The target is an acylphosphatase from Pseudovibrio stylochi, or possibly one domain of it.

Target sequence: MQAERISISGRVQGVGYRYWFMTQAVRLGLRGWVKNCADGRVEAAIAGPKDACQKMIEAAYVGPRFARVSAIEKLGVINLPEACSQAKDGFQIVG

The binder is an antibody Fv.

Starting design: VH: QVQLVQSGAEVKKPGASVKVSCKASGYTLTEAYLHWVRQAPGQGLEWMGETLELDDKITYNEKFKGKATMTRDTSTSTAYMELSSLRSEDTAVYYCTIAPVLYPDKNYWGQGTLVTVSS VL: DIVMTQTPLSLSVTPGQPASISCRSSQSLLDSDGNQLSEWYLQKPGQSPKLLIYKLSRRGSGVPDRFSGSGSGTGFTLKISRVEAEDVGVYYCFQLFDDQYTFGGGTKLEIK

Folding the sequences together gives this model.
Amino acid sequence: MQAERISISGRVQGVGYRYWFMTQAVRLGLRGWVKNCADGRVEAAIAGPKDACQKMIEAAYVGPRFARVSAIEKLGVINLPEACSQAKDGFQIVG
Amino acid sequence: QVQLVQSGAEVKKPGASVKVSCKASGYTLTEAYLHWVRQAPGQGLEWMGETLELDDKITYNEKFKGKATMTRDTSTSTAYMELSSLRSEDTAVYYCTIAPVLYPDKNYWGQGTLVTVSS
Amino acid sequence: DIVMTQTPLSLSVTPGQPASISCRSSQSLLDSDGNQLSEWYLQKPGQSPKLLIYKLSRRGSGVPDRFSGSGSGTGFTLKISRVEAEDVGVYYCFQLFDDQYTFGGGTKLEIK
């Protein structure tokens, strides 16, 4: 299963962003993962219908109320780990 | 339905400490931003800091670093703010307020706790 | 810190008439998607504050549609299309752009 990998910059750690992101992605029927990076970014991989992925990226620019997103960069396409593509919910916080 | 109930009014002498509690019911503190806000008599609102359990994050207003300590007890759904080295200018109503991470249109406030610091 | 300056300090409004309260920030509160990271709160007499507006223009839960927020960059306005007696209180703007959040000084609204 192929996923779009994205990098999210700004005030995105310590503001509930990963929990919010996962919840929105599950509501959109997406599979993938989201994590904090050591450099302060959030990184995610999203897989599903193109319109749902686009809606997720649009939502990700807003984020939860106390987040401040400064940029989102597309990092290319990856294959999801087998655990993610077979997980019951299909979306995980991995770090 | 969602309620924040704060501890009762306190009268303190300068140099003492006070610990204000904020108990949540009808919503979990785990999934909400929790802020402390103070209001001196006849004055405006002043933000003191924020906690978020989801991310194990505490952010203090720089003015209150070393003076305020914000903690929580998940088992009782209770947040605390302790103020040390009280001065008369710390006389204020202290509010807790929560904003759910997933419901940005919602915001709940405690009733406020009056802390009076006088000699 | 980002300074939030409110005007006027107070206003008296005849019921049914519009009201406008301004807030100016010392720097832009615009995020990367063009949303303004500003909010408005109302503290009615003897009550705790309540959220009116978040993200510049979005109404809080249960807030009547006669309340609206607007603005650009550093200037923000709360408008009440038709003031009612229950709208009496002190209005505060609030910024959450950086991690040192600040309130404006407040604007008292009274019924004339």

The site spans the G14–V15–G16 loop, the helix running from Y17 to R27, the stretch from V62 to V69, and R11. It mixes arginines and aromatic side chains with exposed backbone. Binder residues carry the prefix H: (heavy) or L: (light), target residues have none, and numbering is sequential along each chain. All structures and outcomes here are computed predictions, not measurements. Each variant is built on the running best and compared with it.

The first variant combines H:D55S and H:Y103P. In CDR-H2, H:D55 hydrogen-bonds to the G14–G16 backbone and forms a salt bridge with R18, while H:Y103 in CDR-H3 only grazes R27. The variant scores far below the starting design. Neither new residue keeps a stable contact, and H:L54 comes away from Y19. Losing a carboxylate that serves both loop and arginine is a likely cost, though proline may also distort CDR-H3.

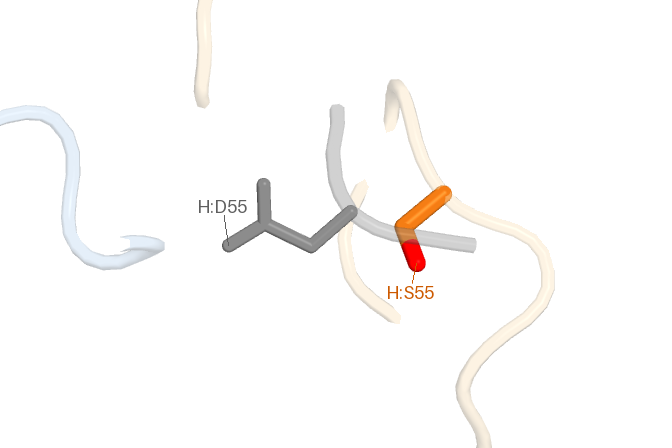
H:D55S with the old binder laid onto the new pose and no target residue near enough to draw; close-ups show old side chains gray, new ones orange and target residues blue. Throughout, dashed lines are the polar contacts of just the one model drawn; the text follows the consensus of the predictions, so the two can differ.

H:Y33W comes with H:A99P. The CDR-H1 tyrosine lies against V15 and F66 and hydrogen-bonds to the V15 backbone; the alanine brushes R65 and F66. The calculation strongly disfavors the pair. No reliable pose emerges, so crowding by tryptophan or backbone strain from proline can only be guessed at.

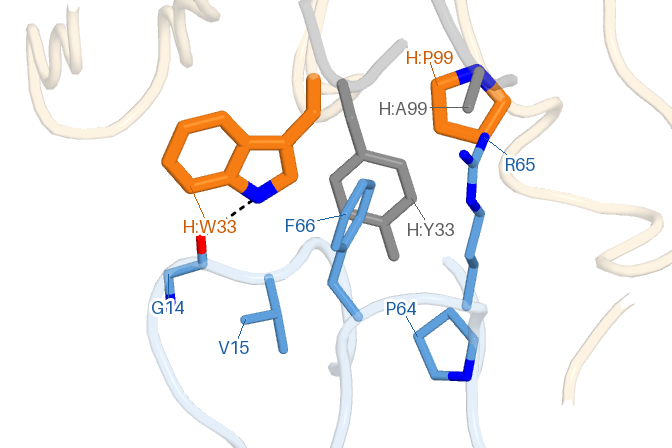
H:Y33W and H:A99P beside V15, R65 and F66.

H:D55S returns with H:L102I and L:D33Q. Besides the aspartate's hold on the glycine loop and R18, this affects H:L102, which rests on Y19, W20 and T23, and L:D33, which touches Y61. The variant ranks lower. Isoleucine keeps the leucine's partners and glutamine adds a bond to the S70 backbone, but serine holds only G14. The missing salt bridge may outweigh the gain.

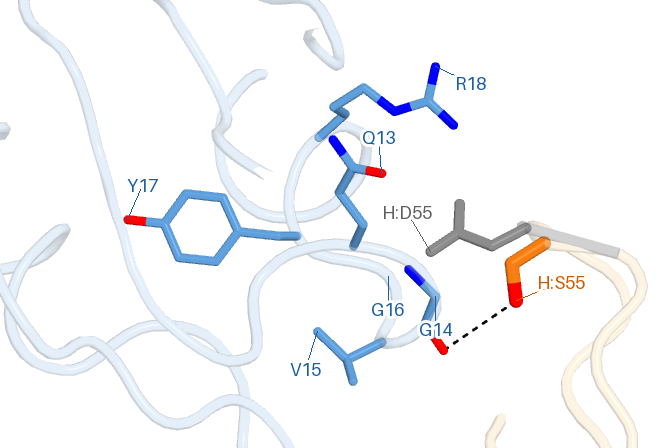
H:D55S near G14, V15, G16 and R18.

H:L54S and L:S32V replace a leucine leaning on Y19 and a CDR-L1 serine hydrogen-bonded to the V69 backbone. The result is far below the running best. The new serine just skims G16, valine makes no lasting contact, and the bond from H:E31 to Y19 disappears. Plausibly, Y19 loses its hydrophobic cover while V69 loses a hydroxyl partner.

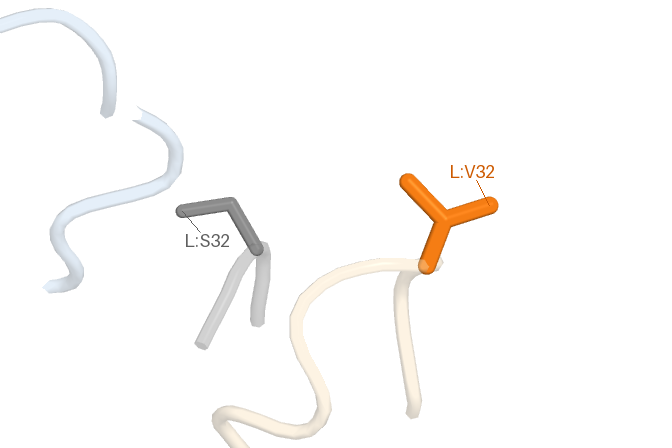
L:S32V with the old binder laid onto the new pose and no target residue near enough to draw.

H:D55N is paired with H:P104V. The aspartate pairs with R18, and the proline sits against R65, bonding to it through the backbone. This variant ranks much lower. Asparagine retains only G14, and valine touches P64 and R65 without the backbone bond. Since asparagine is nearly aspartate's shape, charge may matter here, although the proline's loss could contribute too.

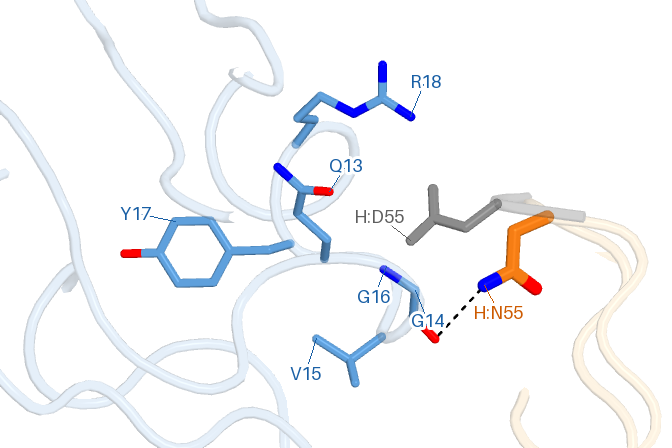
H:D55N near G14, V15, G16 and R18.

H:T28S, L:D31R and L:D33L arrive together. H:T28 has no persistent contact, L:D31 grazes Y61, R68 and V69, and L:D33 touches Y61. The calculation favors the variant, and it becomes the running best. Of the new residues, only leucine reaches the target, brushing R68. Elsewhere, the H:K106 backbone gains a bond to R65 and L:S32 loosens from V69 and S70. These contacts do not clearly explain the gain.

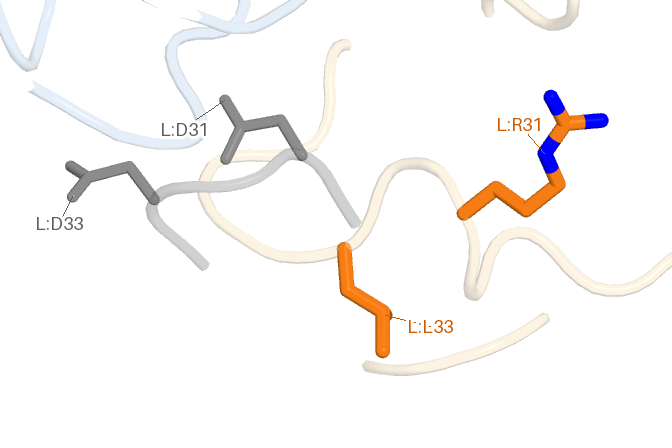
L:D33L and L:D31R with the old binder laid onto the new pose and no target residue near enough to draw.

H:L54M and H:A99L alter the leucine on Y19 and an alanine now lying against R65. The pair scores far below the running best. The complex is too uncertain to read contacts from, though leucine may be too bulky for the space beside R65.

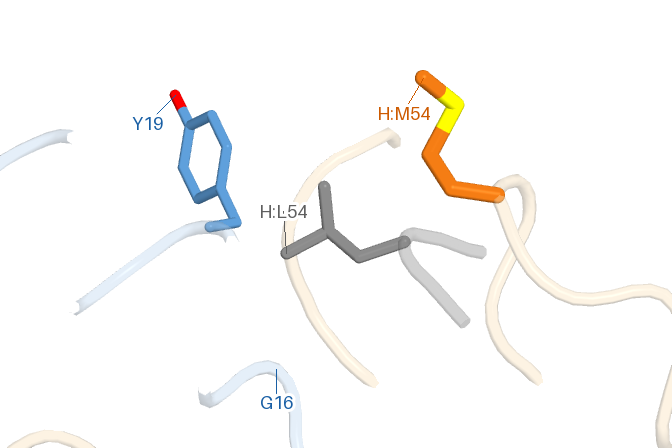
H:L54M, laid onto the earlier design's pose, with G16 and Y19.

With H:E31Q and H:D55G, two acids are replaced: the glutamate hydrogen-bonded to Y19, and the aspartate engaging the glycine loop and R18. The variant is heavily disfavored. It too lacks a dependable pose; giving up negative charge against an arginine-rich surface is one possible cause.

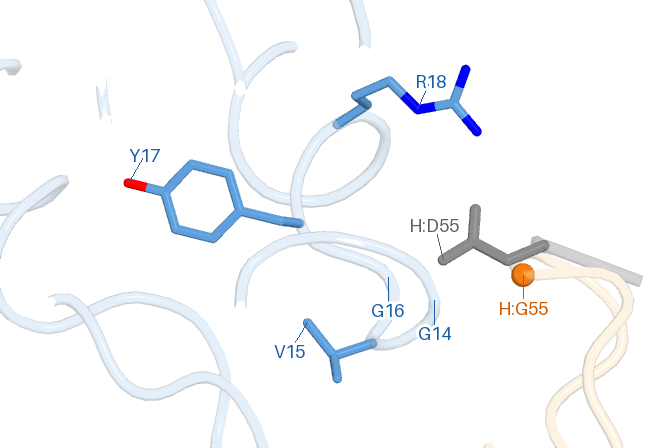
H:D55G near G14, V15, G16 and R18.

H:D55E changes the same aspartate, while L:G34A changes a CDR-L1 glycine with no settled contact. This variant ranks higher and is carried forward. Glutamate lies along G14, V15 and G16, bonds to the G16 backbone and keeps the R18 salt bridge; alanine lightly meets R68. Retaining the charge probably distinguishes this from earlier changes at H:55, but either mutation could supply the gain.

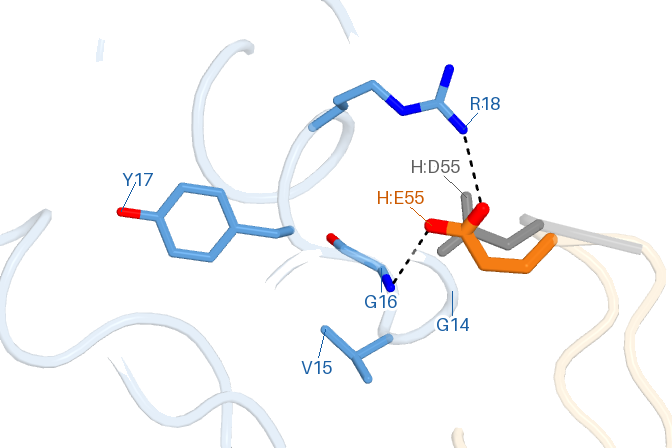
H:D55E near G14, V15, G16 and R18.

H:E50M, H:A99T and H:P104Y replace a glutamate grazing F66, an alanine grazing R65 and F66, and the proline bonded to R65. The variant lands far below the running best. Threonine bonds to R65 and tyrosine spreads over V62 to R65, yet methionine makes no firm contact, and H:Y33 and L:E39 lose interactions with F66. The added bulk may disturb how F66 is seated.

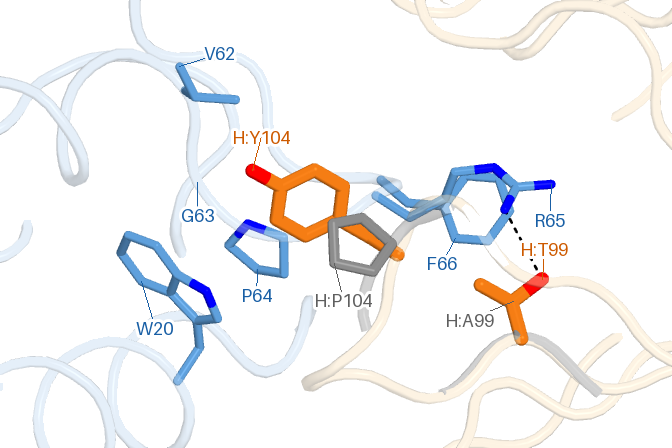
H:P104Y and H:A99T beside W20, V62, P64, R65 and F66.

H:E31F and H:L54W put aromatic rings at two positions that contact Y19. The calculation disfavors them. Phenylalanine still touches Y19 but cannot form the hydrogen bond, tryptophan lies on G16 instead, and H:E55 slips off V15. Y19 seems better served by a polar partner and a moderately sized aliphatic one.

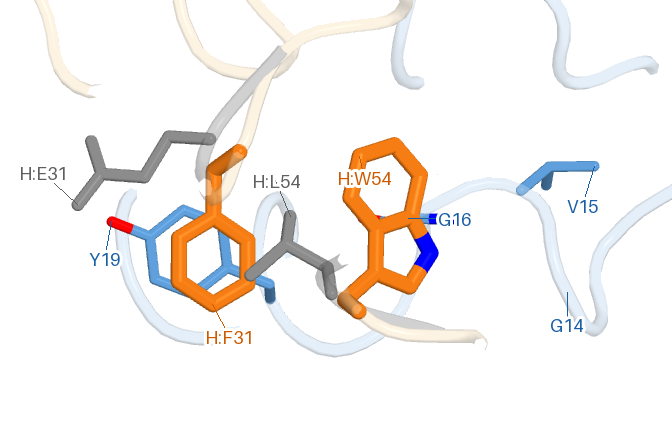
H:L54W and H:E31F beside G14, V15, G16 and Y19.

H:L52V, L:Y54K and L:Y101M change residues resting on V15, R65 and F66, respectively. The variant ranks lower. Valine only skims the glycine loop, lysine and methionine keep their predecessors' partners, and H:P104 lets go of R65. Looser packing at V15 and a positive charge beside R65 are both plausible costs.

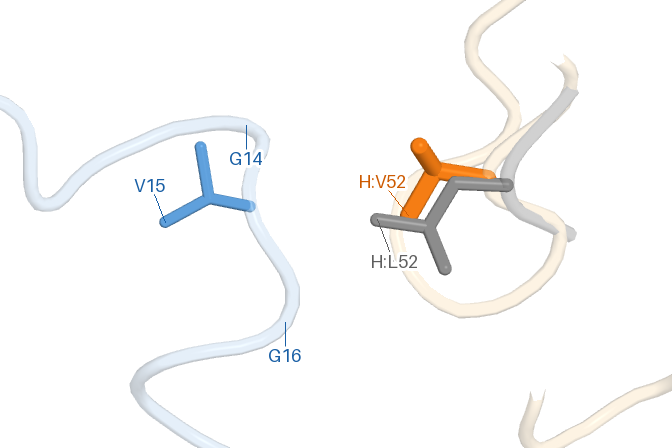
H:L52V near G14, V15 and G16.

L:L37N and L:Y101F involve a leucine against F66 and R68 and the CDR-L3 tyrosine against F66. The variant scores about level with the running best, which is kept. Asparagine trades the packing for a bond to the A67 backbone, and phenylalanine stays on F66. The tyrosine hydroxyl looks dispensable, unless the two effects cancel.

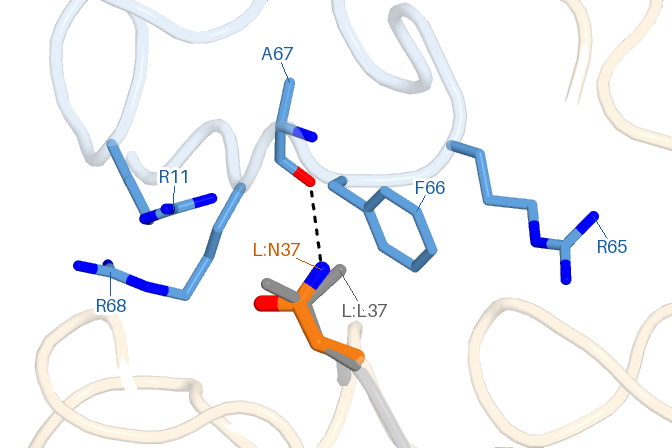
L:L37N among R11, R65, F66, A67 and R68.

H:H35V, H:E55W and H:A99Y replace a histidine touching F66, the glutamate paired with R18, and the alanine near R65 and F66. This variant ranks far lower. Valine falls short of the target, tryptophan covers G14 and G16 with no salt bridge, and tyrosine meets R65 and F66 as H:Y33 and L:E39 lose F66 interactions. Lost charge and crowding may both count.

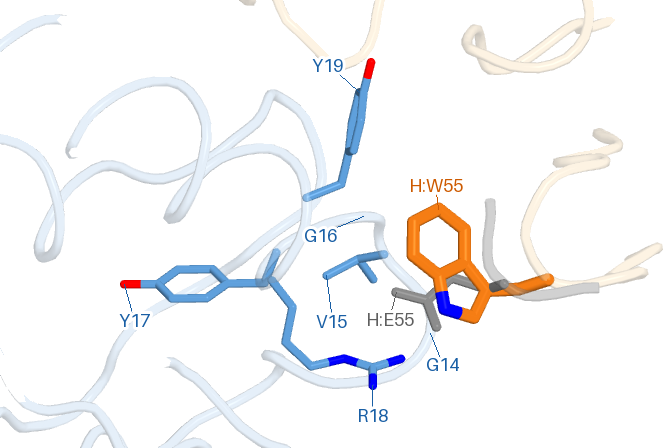
H:E55W near G14, G16, R18 and Y19.

H:L54N and H:L102F change two leucines that touch Y19, the second also touching W20 and T23. The calculation strongly disfavors the variant. Asparagine only brushes G16 and Y19, and phenylalanine sits farther along the helix at T23, Q24 and R27. Leaving Y19 poorly covered is a likely reason.

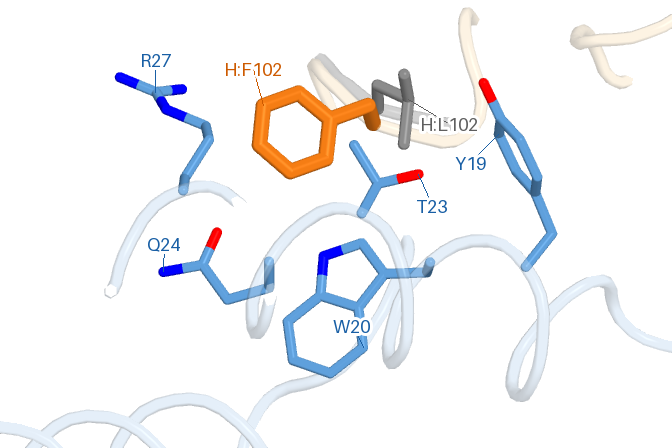
H:L102F along Y19, W20, T23, Q24 and R27.

H:L102A and H:N107Q affect that same leucine on Y19, W20 and T23, and an asparagine that just reaches R65. The variant scores above the running best and replaces it. Alanine touches T23 while its backbone bonds to Q24 and R27, H:V101 takes up contact with G16 and Y19, and glutamine hydrogen-bonds to R65. A small side chain may let CDR-H3 settle closer to the helix, though the glutamine could matter as much.

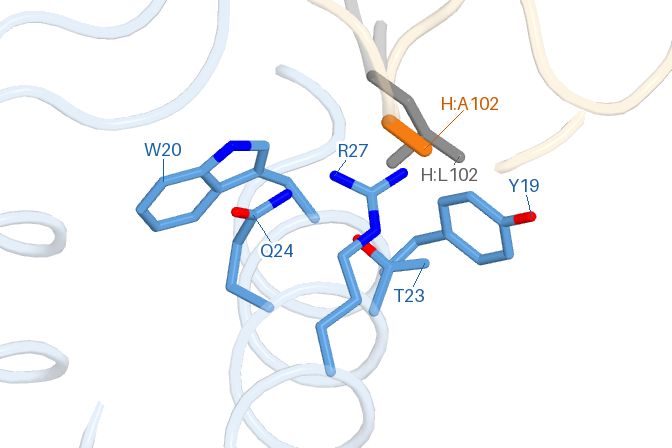
H:L102A along Y19, W20, T23, Q24 and R27.

H:P104M and L:K55F change the proline bonded to R65 and a CDR-L2 lysine that hydrogen-bonds to the backbone of V62, P64 and A67. The pair ranks lower. Methionine keeps the R65 bond and touches P64, but phenylalanine merely rests on V62 and R65, and H:H35 and L:E39 withdraw from F66. The lysine's amine probably suits the loop's carbonyls in a way a ring cannot.

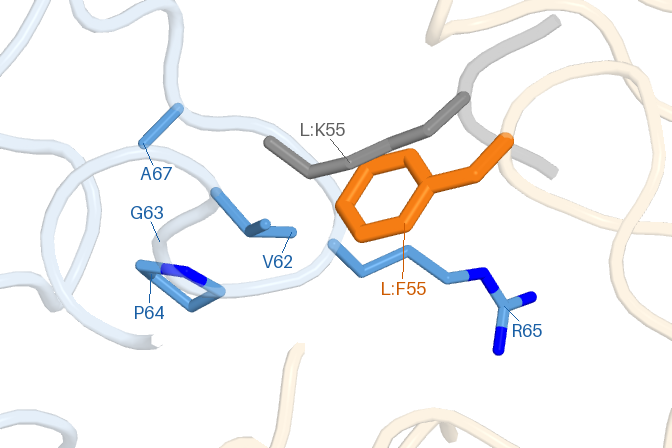
L:K55F among V62, G63, P64, R65 and A67.

The best design overall carries H:T28S, H:D55E, H:L102A, H:N107Q, L:D31R, L:D33L and L:G34A. It ranks far above the start, with a confidently predicted interface.

Final design: VH: QVQLVQSGAEVKKPGASVKVSCKASGYSLTEAYLHWVRQAPGQGLEWMGETLELEDKITYNEKFKGKATMTRDTSTSTAYMELSSLRSEDTAVYYCTIAPVAYPDKQYWGQGTLVTVSS VL: DIVMTQTPLSLSVTPGQPASISCRSSQSLLRSLANQLSEWYLQKPGQSPKLLIYKLSRRGSGVPDRFSGSGSGTGFTLKISRVEAEDVGVYYCFQLFDDQYTFGGGTKLEIK

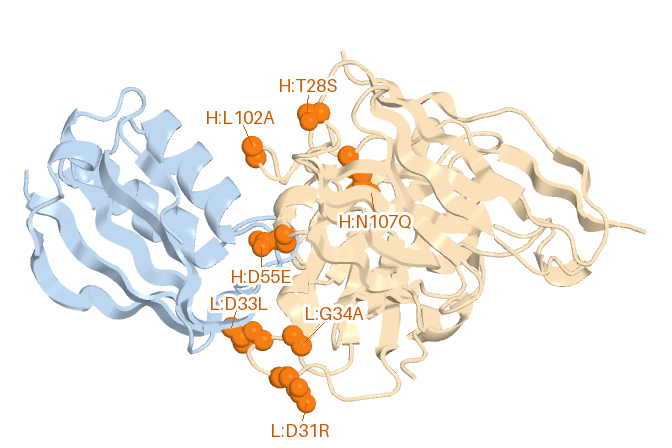
The final complex, with the target pale blue, the binder pale orange and side chains that differ from the start as orange spheres.

Because mutations always come in groups, preferences at single positions are inferences. At the glycine loop and R18, the predictions favor an acid at H:55, with H:L52 and H:Y33 against V15. At Y19 they favor leucine at H:54 and a hydrogen bond from H:E31. A small residue at H:102 suits the helix when H:V101 covers Y19 and W20.

R65 and F66 form the other center of the modelled interface. R65 takes a salt bridge from L:E39 and hydrogen bonds from L:Y41, H:Q107 and the CDR-H3 backbone, while L:K55 holds the surrounding loop. F66 sits among H:Y33, H:H35, L:L37, L:L96 and an aromatic residue at L:101.

The predictions argue against neutralizing H:55, enlarging H:A99, or replacing H:L54, H:P104 or L:K55. Extra bulk that adds local contacts tends to be disfavored when it unsettles F66 or Y19.